The site on UPF0231 protein AMR76_15490 posed a mixed chemical problem. Its strands and loops carried charged side chains and exposed backbone groups, which need polar partners once they lose water, close beside aromatic and aliphatic surfaces suited to nonpolar cover. The binder was an antibody Fv. All structures here were computational predictions, and all outcomes were calculated from their interfaces rather than measured.

Target: MEFEFTKNTLLGEYYVTCSMEHQIVARWLQEEIAQDRTKIEHVLALLEKAHQCPAQEWSYPGREISLMICGDEVTVQDNALNYGHDIELESEFELYDSESVAQCGLEDFESLLMQWQDFLAGY

Starting Fv: VH: QVELVQSGAEVKKPGESLKISCKGSGYTFSRSNIGWVRQAPGKGLEWMGIIILVESEIRYSPSFQGQVTISADKSISTAYLQWSSLKASDTAMYYCARVMFLQTRAIILYWGQGTLVTVSS VL: DIALTQPASVSGSPGQSITISCTGTSSNIGGHNSVSWYQQHPGKAPKLMIYEVSNPYSGVSNRFSGSKSGNTASLTISGLQAEDEADYYCSSYDTSLKLLVFGGGTKLTVL

Predicted starting complex, target first:
């Protein structure tokens, strides 16, 4: 997955863009994390815990979009897809698209956060 | 910022009806889950039930099934808790809460400020 | 309804560590990692401290930690401070009932 970071110096706004398959990851980074360095550090610490304990499922709940981490995979998901012990597969397919959920490798996700952190610090 | 703002305190008599409200802002209300929690004076927190707006599903705790009605109006981002006939034992603080499901896990991230309901003759 | 079991009260001196227990069953504590801990000061709404057994919520001091063993979860507060004096509630999702359940609450007094 490839991400582009942009700062509009006139408006003081930060933008994240990426491939169509990872649009919700870009939204999560821009809307849930934004410029909050404490949140970045918290998520990085959570990814380290997940690396050390890969059999356990870990999560980072967001306002609209949440992370779920299991093994070496990070799922970024719209909160509307999480409603408990619903196992109806056809309902999930009807709600499921790249703007509602995406998956990426744990190391790639960690790298994204480090690049975002560096971008915020250098610019 | 996510905010849950509840209706003001109520003083009622036994047998009266009541509907209290919880308005959500700062997020997409219609795609969320709103739970209700009771706290009687000097007592602990009790789970009452939840409305899952995406599925239009309501789940009640057995102790509250048939005792209250949970509902919502998505067009004004508001959830409701309602009694058809109040009892003195309904005197309590009532919190609404935004519940986040993460697969088989559930978390209460955001709480309303509470609505004090006093029922006395 | 099923409720989680907590001690009614716990006390400690400033700077000490204390632990609050929360005991349930395999359907709410033992079988999955859904335990949360809430702090409630008098007259205020509860606030989330720990979720998924051991994950601190954003902005929560690292003095607060959580764990579980079998059907018993624990909240540990180290370096106890006066502002930690509050009521503490555990909760979990019960997979058999498909409902949240709370513990009875524990009053922490800082002496």
């Amino acid at each position: 997955m490839e991400f582009e970071f942009t700062k509009n110096t006139l408006l003081g706004e930060y933008y994240v863009t990426c491939s169509m398959e990872h649009q919700i990851v870009a939204r999560w980074l821009q809307e849930e994390i934004a410029q909050d360095r404490t949140k970045i550090e918290h998520v990085l610490a959570l990814l380290e815990k997940a690396h050390q304990c890969p059999a356990q499922e870990w999560s980072y709940p967001g306002r609209e979009i949440s992370l779920m981490i299991c093994g070496d995979e990070v799922t970024v998901q719209d909160n509307a897809l999480n409603y408990g012990h619903d196992i109806e597969l056809e309902s999930e397919f009807e709600l499921y698209d790249s703007e509602s959920v995406a998956q990426c490798g744990l190391e790639d996700f960690e790298s994204l956060l480090m690049q975002w952190q560096d971008f915020l610090a250098g610019y | 910022q996510v905010e849950l703002v509840q209706s003001g305190a109520e003083v009622k008599k036994p047998g009266e009806s009541l509907k209290i409200s919880c308005k959500g802002s700062g997020y997409t209300f219609s795609r969320s889950n709103i739970g209700w929690v009771r706290q009687a004076p000097g007592k602990g927190l009790e789970w009452m039930g939840i409305i899952i707006l995406v599925e239009s599903e309501i789940r009640y705790s057995p102790s509250f099934q048939g005792q209250v009605t949970i509902s919502a109006d998505k067009s004004i981002s508001t959830a409701y808790l309602q009694w058809s006939s109040l009892k003195a034992s309904d005197t309590a603080m009532y919190y609404c809460a935004r519940v986040m499901f993460l697969q088989t896990r559930a978390i209460i991230l955001y709480w309303g400020q509470g609505t004090l309901v006093t029922v006395s003759s | 309804d099923i409720a989680l079991t907590q001690p009614a009260s716990v006390s400690g001196s400033p700077g000490q560590s204390i632990t609050i227990s929360c005991t349930g069953t395999s359907s709410n504590i033992g079988g999955h990692n859904s335990v949360s801990w809430y702090q409630q000061h008098p007259g205020k709404a509860p606030k989330l401290m720990i979720y998924e057994v051991s994950n601190p919520y954003s902005g929560v001091s690292n003095r607060f930690s959580g764990s579980k063993s079998g059907n018993t979860a624990s909240l540990t507060i180290s370096g106890l401070q006066a502002e930690d004096e509050a009521d503490y509630y555990c909760s979990s999702y019960d997979t058999s009932l498909k409902l949240l359940v709370f513990g009875g609450g524990t009053k922490l007094t800082v002496l």

Numbering ran sequentially along each chain, following no antibody scheme. Each mutant was built on the baseline, the best design up to that point, and compared with it.

## Mutant 1: heavy-chain R31K/E55H

In CDR-H1, R31 formed a salt bridge with target D78 and lay against A80, while E55 in CDR-H2 rested on target Y83. The two replacements left the predicted hold on the target tighter, and the mutant became the baseline.

K31 and H55 kept those contacts. Heavy-chain N33 gained a hydrogen bond to the target N82 backbone and the heavy-chain G26 backbone gained one to target R63, although heavy-chain F101 lost contact with N82. Removing a carboxylate near an acidic target loop may have helped, but neither replacement was tested alone.

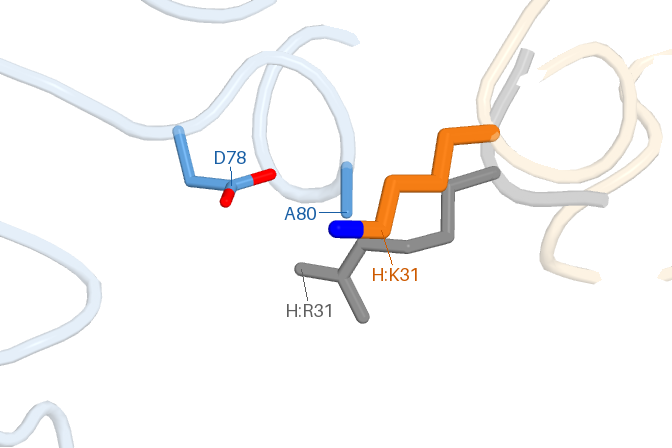
Heavy-chain R31K beside target D78 and A80, with the old side chain gray, the new one orange and target residues blue. Dashes in these pictures mark polar contacts in a single prediction; the text follows the consensus of the predictions, so the two can differ.

## Mutant 2: light-chain Y51F

Framework residue Y51 hydrogen-bonded to the target S59 backbone and leaned on P61. With phenylalanine there, the Fv was modelled as a tighter partner, and the replacement was carried forward.

F51 lay against both S59 and P61. Light-chain N55 took over bonding to the S59 backbone, the light-chain E52 backbone gained a bond to target Q56, and the heavy-chain G26 bond disappeared. Dropping the hydroxyl probably let CDR-L2 settle against the strand while preserving the ring's packing.

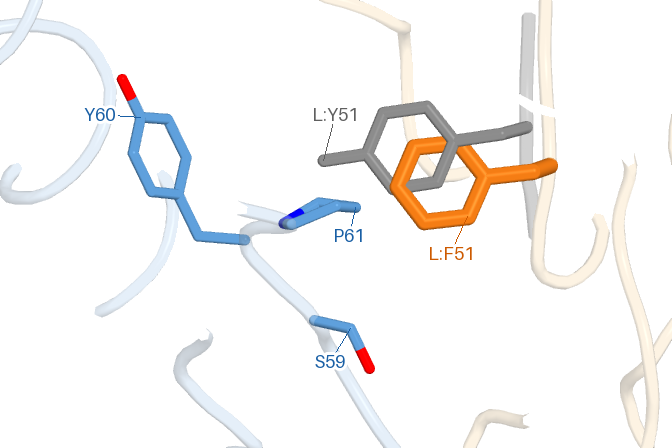
Light-chain Y51F with target S59, Y60 and P61.

## Mutant 3: light-chain N55M

N55 in CDR-L2 touched target W58 as well as bonding to the S59 backbone. Predicted affinity fell sharply with methionine, and the baseline stood.

M55 contacted target helix residue L46 instead, and light-chain F51 came away from S59. Methionine's side chain cannot donate a hydrogen bond, and its new nonpolar contact apparently did not repay the lost attachment to the strand.

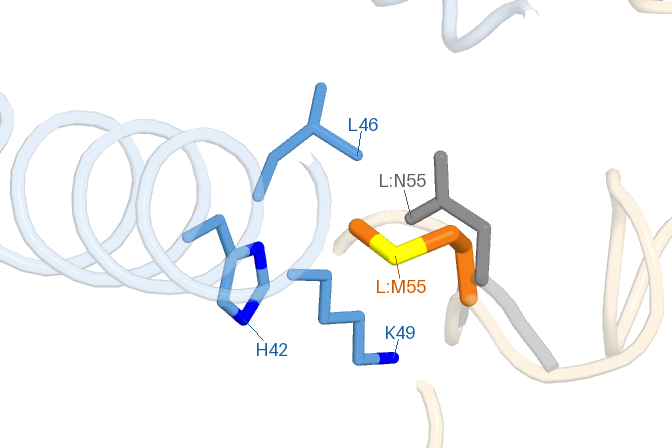
Light-chain N55M near target H42, L46 and K49, with the old binder overlaid on the new pose.

## Mutant 4: heavy-chain T28Y

T28 in CDR-H1 hydrogen-bonded to target E64 through both backbone and side chain. The computed effect of tyrosine on binding was strongly unfavorable, and it was not kept.

The mutant could not be placed reliably, so its contacts were unknown. Threonine holds its hydroxyl near the backbone, where both can reach one carboxylate, and the much longer tyrosine probably could not reproduce that geometry.

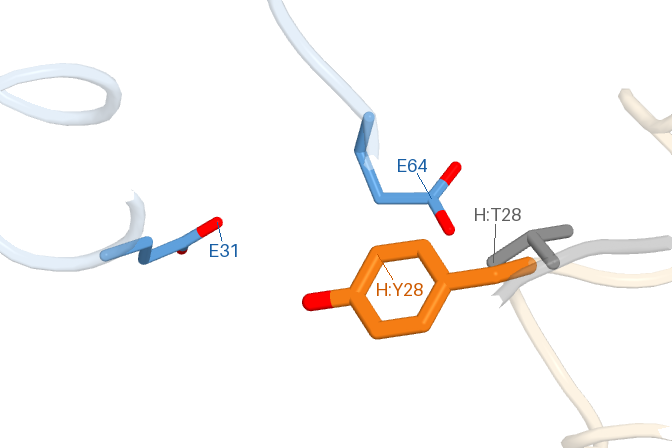
Heavy-chain T28Y with target E31 and E64.

## Mutant 5: light-chain E52N

E52 in CDR-L2 lay against target W58 and S59, bonded to both the side chain and backbone of S59, and bonded to Q56 through its own backbone. With asparagine, the complex was expected to form far less readily, so E52 stayed.

N52 only grazed Q56 and S59. Heavy-chain L102 also left S59, and heavy-chain K31 lost a salt bridge to target E64. Shorter and uncharged, asparagine likely lacked the reach and acceptor strength to sustain the bonds around S59.

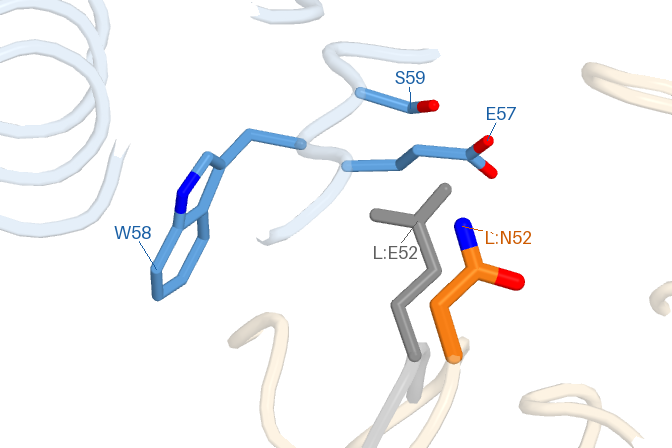
Light-chain E52N with target E57, W58 and S59.

## Mutant 6: heavy-chain R59Y

R59 in CDR-H2 had initially bonded to the target Y83 backbone, but in the baseline it merely brushed Y83, G84 and H85. The computed binding call for tyrosine was essentially unchanged, and the baseline was retained.

Y59 found no lasting contact, suggesting that little was at stake in this exchange. The bridge from heavy-chain K31 to target E64 vanished here too, making it an unlikely explanation for the previous mutant's decline.

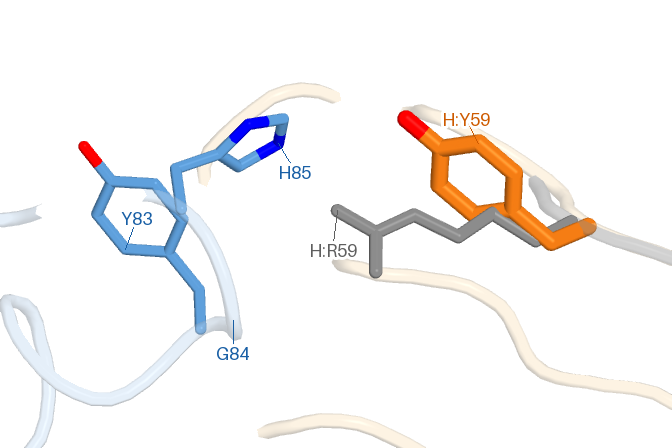
Heavy-chain R59Y with target Y83, G84 and H85.

## Mutant 7: heavy-chain Y27P/N33T

Within CDR-H1, Y27 rested against target R63 and N33 bonded to the target N82 backbone. Together the replacements left the predicted hold far looser, and both were dropped.

No trustworthy arrangement of the complex emerged. Proline may have distorted the loop, or threonine may have fallen short of N82, but their effects could not be separated.

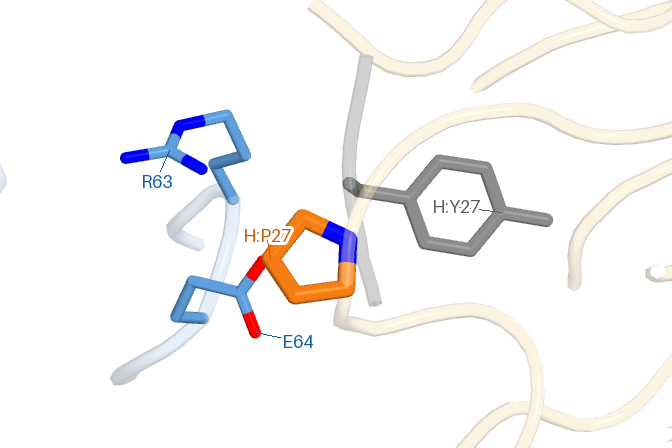
Heavy-chain Y27P near target R63 and E64, with the mutant overlaid on the earlier design's pose.

## Mutant 8: heavy-chain F101S

F101 in CDR-H3 covered target loop residues N82, Y83 and G84. Serine made the Fv a looser partner in the prediction and was not adopted.

S101 touched only Y83. The small polar side chain probably left bare much of the surface that the ring had buried.

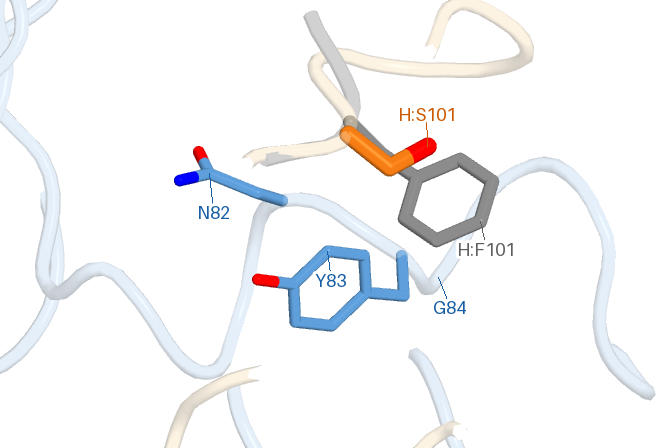
Heavy-chain F101S with target N82, Y83 and G84.

## Mutant 9: heavy-chain F101V/light-chain S58W

Heavy-chain F101 spanned target N82 to G84, while light-chain S58 in CDR-L2 scarcely reached target H42. Predicted affinity was roughly maintained after both replacements, and the baseline did not change.

V101 kept Y83 and G84 but lost N82. The new tryptophan lay against target K39 and H42, and heavy-chain H55 picked up target L89. Valine may have been an adequate nonpolar substitute, or the added packing may have offset its cost.

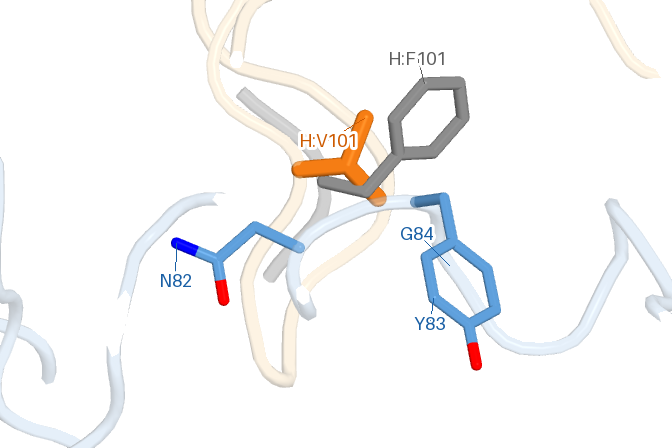
Heavy-chain F101V with target N82, Y83 and G84.

## Mutant 10: heavy-chain N33Y/H55S

N33 bonded to the target N82 backbone, and H55 sat against target Y83. The pair had about no net effect on computed binding and was not carried forward.

Y33 gave up the bond and met Y83, while S55 made no persistent contact. Heavy-chain L102 gained target P61, heavy-chain Q103 bonded to the target W58 backbone, and heavy-chain K31 again lost target E64. Gains and losses plausibly balanced, with one binder loop taking over contact with Y83 from another.

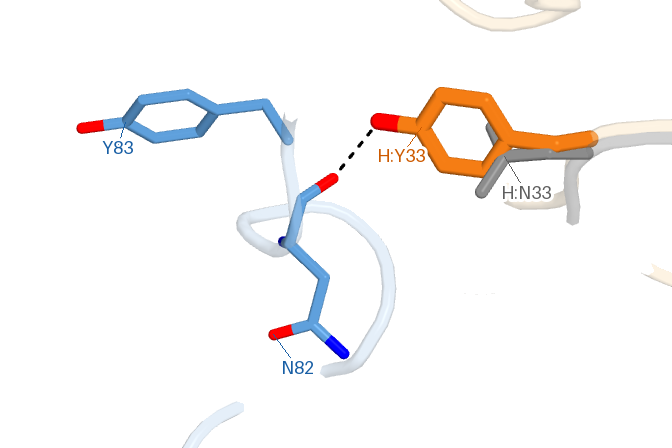
Heavy-chain N33Y with target N82 and Y83.

## Mutant 11: heavy-chain R59E/light-chain F51Y

Heavy-chain R59 skimmed target Y83 to H85, and light-chain F51 lay against target S59 and P61. After these replacements the complex was expected to form less readily, and neither was kept.

E59 only brushed target I87. Y51 regained its bond to the S59 backbone, while light-chain N55 lost its own and light-chain E52 lost its bond to target Q56. Heavy-chain G26 and L102 gained contacts with target R63 and P61, respectively. This largely reversed mutant 2 and suggested that the hydroxyl competed with N55, although the added negative charge may also have contributed.

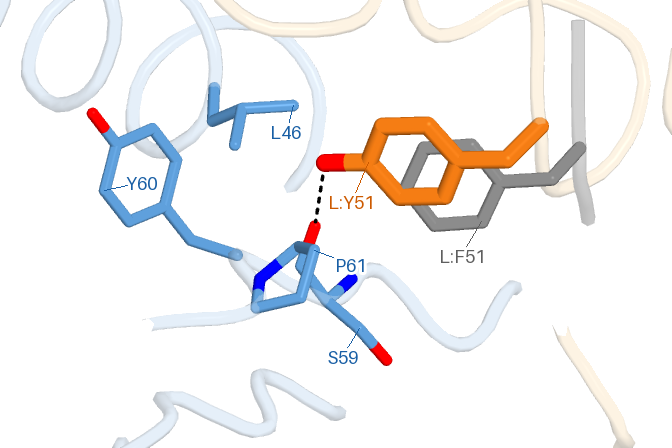
Light-chain F51Y with target L46, S59, Y60 and P61.

## Mutant 12: heavy-chain G26P

G26 in CDR-H1 made only glancing contact with target R63. Binding with proline was computed to be weaker, so glycine remained.

P26 had no stable contact, and nearby heavy-chain T28 lost both hydrogen bonds to target E64. Proline's restricted backbone probably reshaped the loop, which would explain how a residue with so little direct contact could matter.

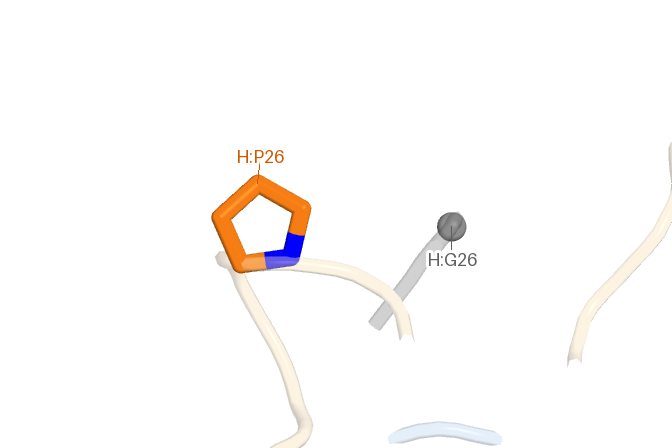
Heavy-chain G26P, with the old binder overlaid on the new pose and no target residue near enough to draw.

## Mutant 13: heavy-chain Y27E/light-chain E52S

Heavy-chain Y27 lay against target R63, and light-chain E52 engaged target Q56, W58 and S59. The replacements left the modelled hold much looser and were discarded.

The predicted placement was too uncertain for contacts to explain the result. Mutant 5 made the shortening of E52 a plausible cause, but loss of the Y27 ring could not be excluded.

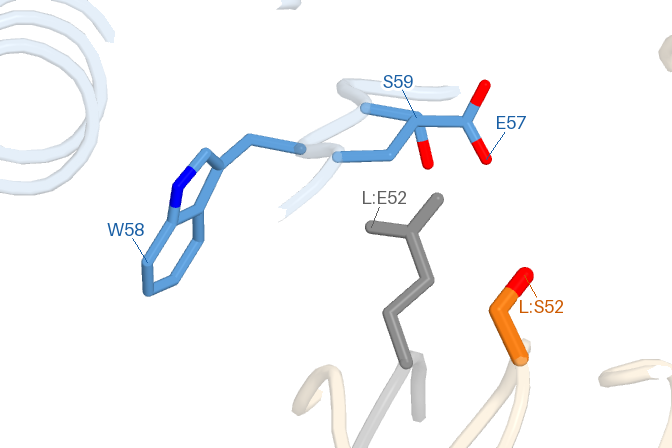
Light-chain E52S with target E57, W58 and S59.

## Mutant 14: heavy-chain Q103F

Q103 in CDR-H3 rested against target E57 and M68. With phenylalanine the Fv was predicted to be a tighter partner, and this mutant became the baseline.

F103 kept both contacts and extended to target I69 and C70. The ring likely suited this largely nonpolar stretch of strand better than the polar amide had.

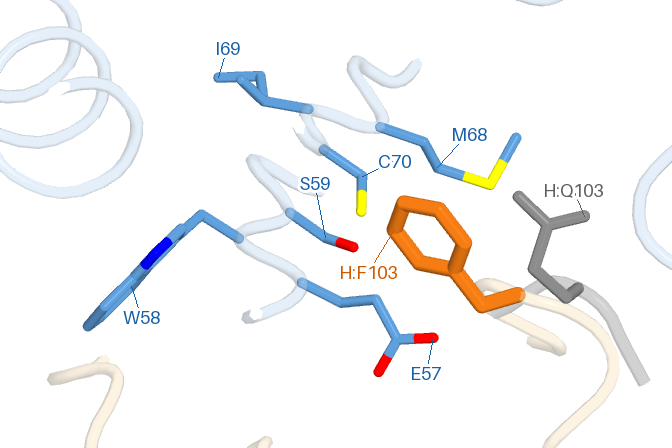
Heavy-chain Q103F with target E57, W58, S59, M68, I69 and C70.

## What the predictions favored

The best design was mutant 14, carrying heavy-chain R31K/E55H/Q103F and light-chain Y51F. Its predicted binding was far better than that of the starting Fv, and its interface was modelled with confidence.

Final Fv: VH: QVELVQSGAEVKKPGESLKISCKGSGYTFSKSNIGWVRQAPGKGLEWMGIIILVHSEIRYSPSFQGQVTISADKSISTAYLQWSSLKASDTAMYYCARVMFLFTRAIILYWGQGTLVTVSS VL: DIALTQPASVSGSPGQSITISCTGTSSNIGGHNSVSWYQQHPGKAPKLMIFEVSNPYSGVSNRFSGSKSGNTASLTISGLQAEDEADYYCSSYDTSLKLLVFGGGTKLTVL

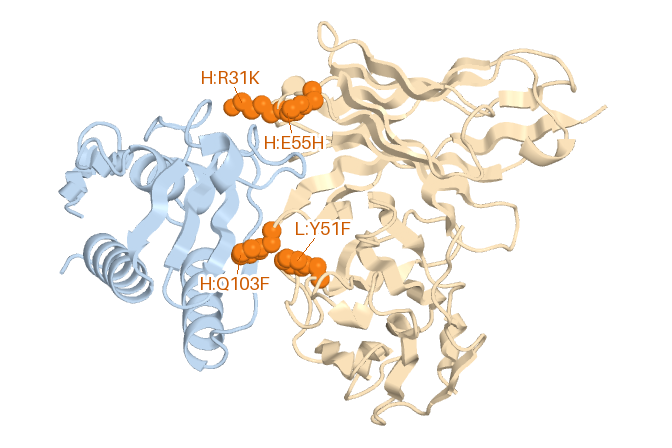
The whole final complex, with the target pale blue, the binder pale orange and side chains that differ from the start as orange spheres.

The predictions favored nonpolar rings at three places: heavy-chain 101 over target N82 to G84, heavy-chain 103 over target M68 to C70, and light-chain 51, without a hydroxyl, against target S59 and P61. Around these they favored closely fitted polar groups, with light-chain E52 and N55 bonding to target S59 and heavy-chain T28 to target E64. Heavy-chain K31 at target D78 and heavy-chain H55 at target Y83 were supported only as a pair.

They disfavored shortening and neutralizing light-chain E52, exchanging light-chain N55 or heavy-chain T28 for larger, more hydrophobic residues, putting serine at heavy-chain 101, and placing proline at the start of CDR-H1. Overall, the modelled target favored added nonpolar cover where the surrounding hydrogen bonds stayed intact.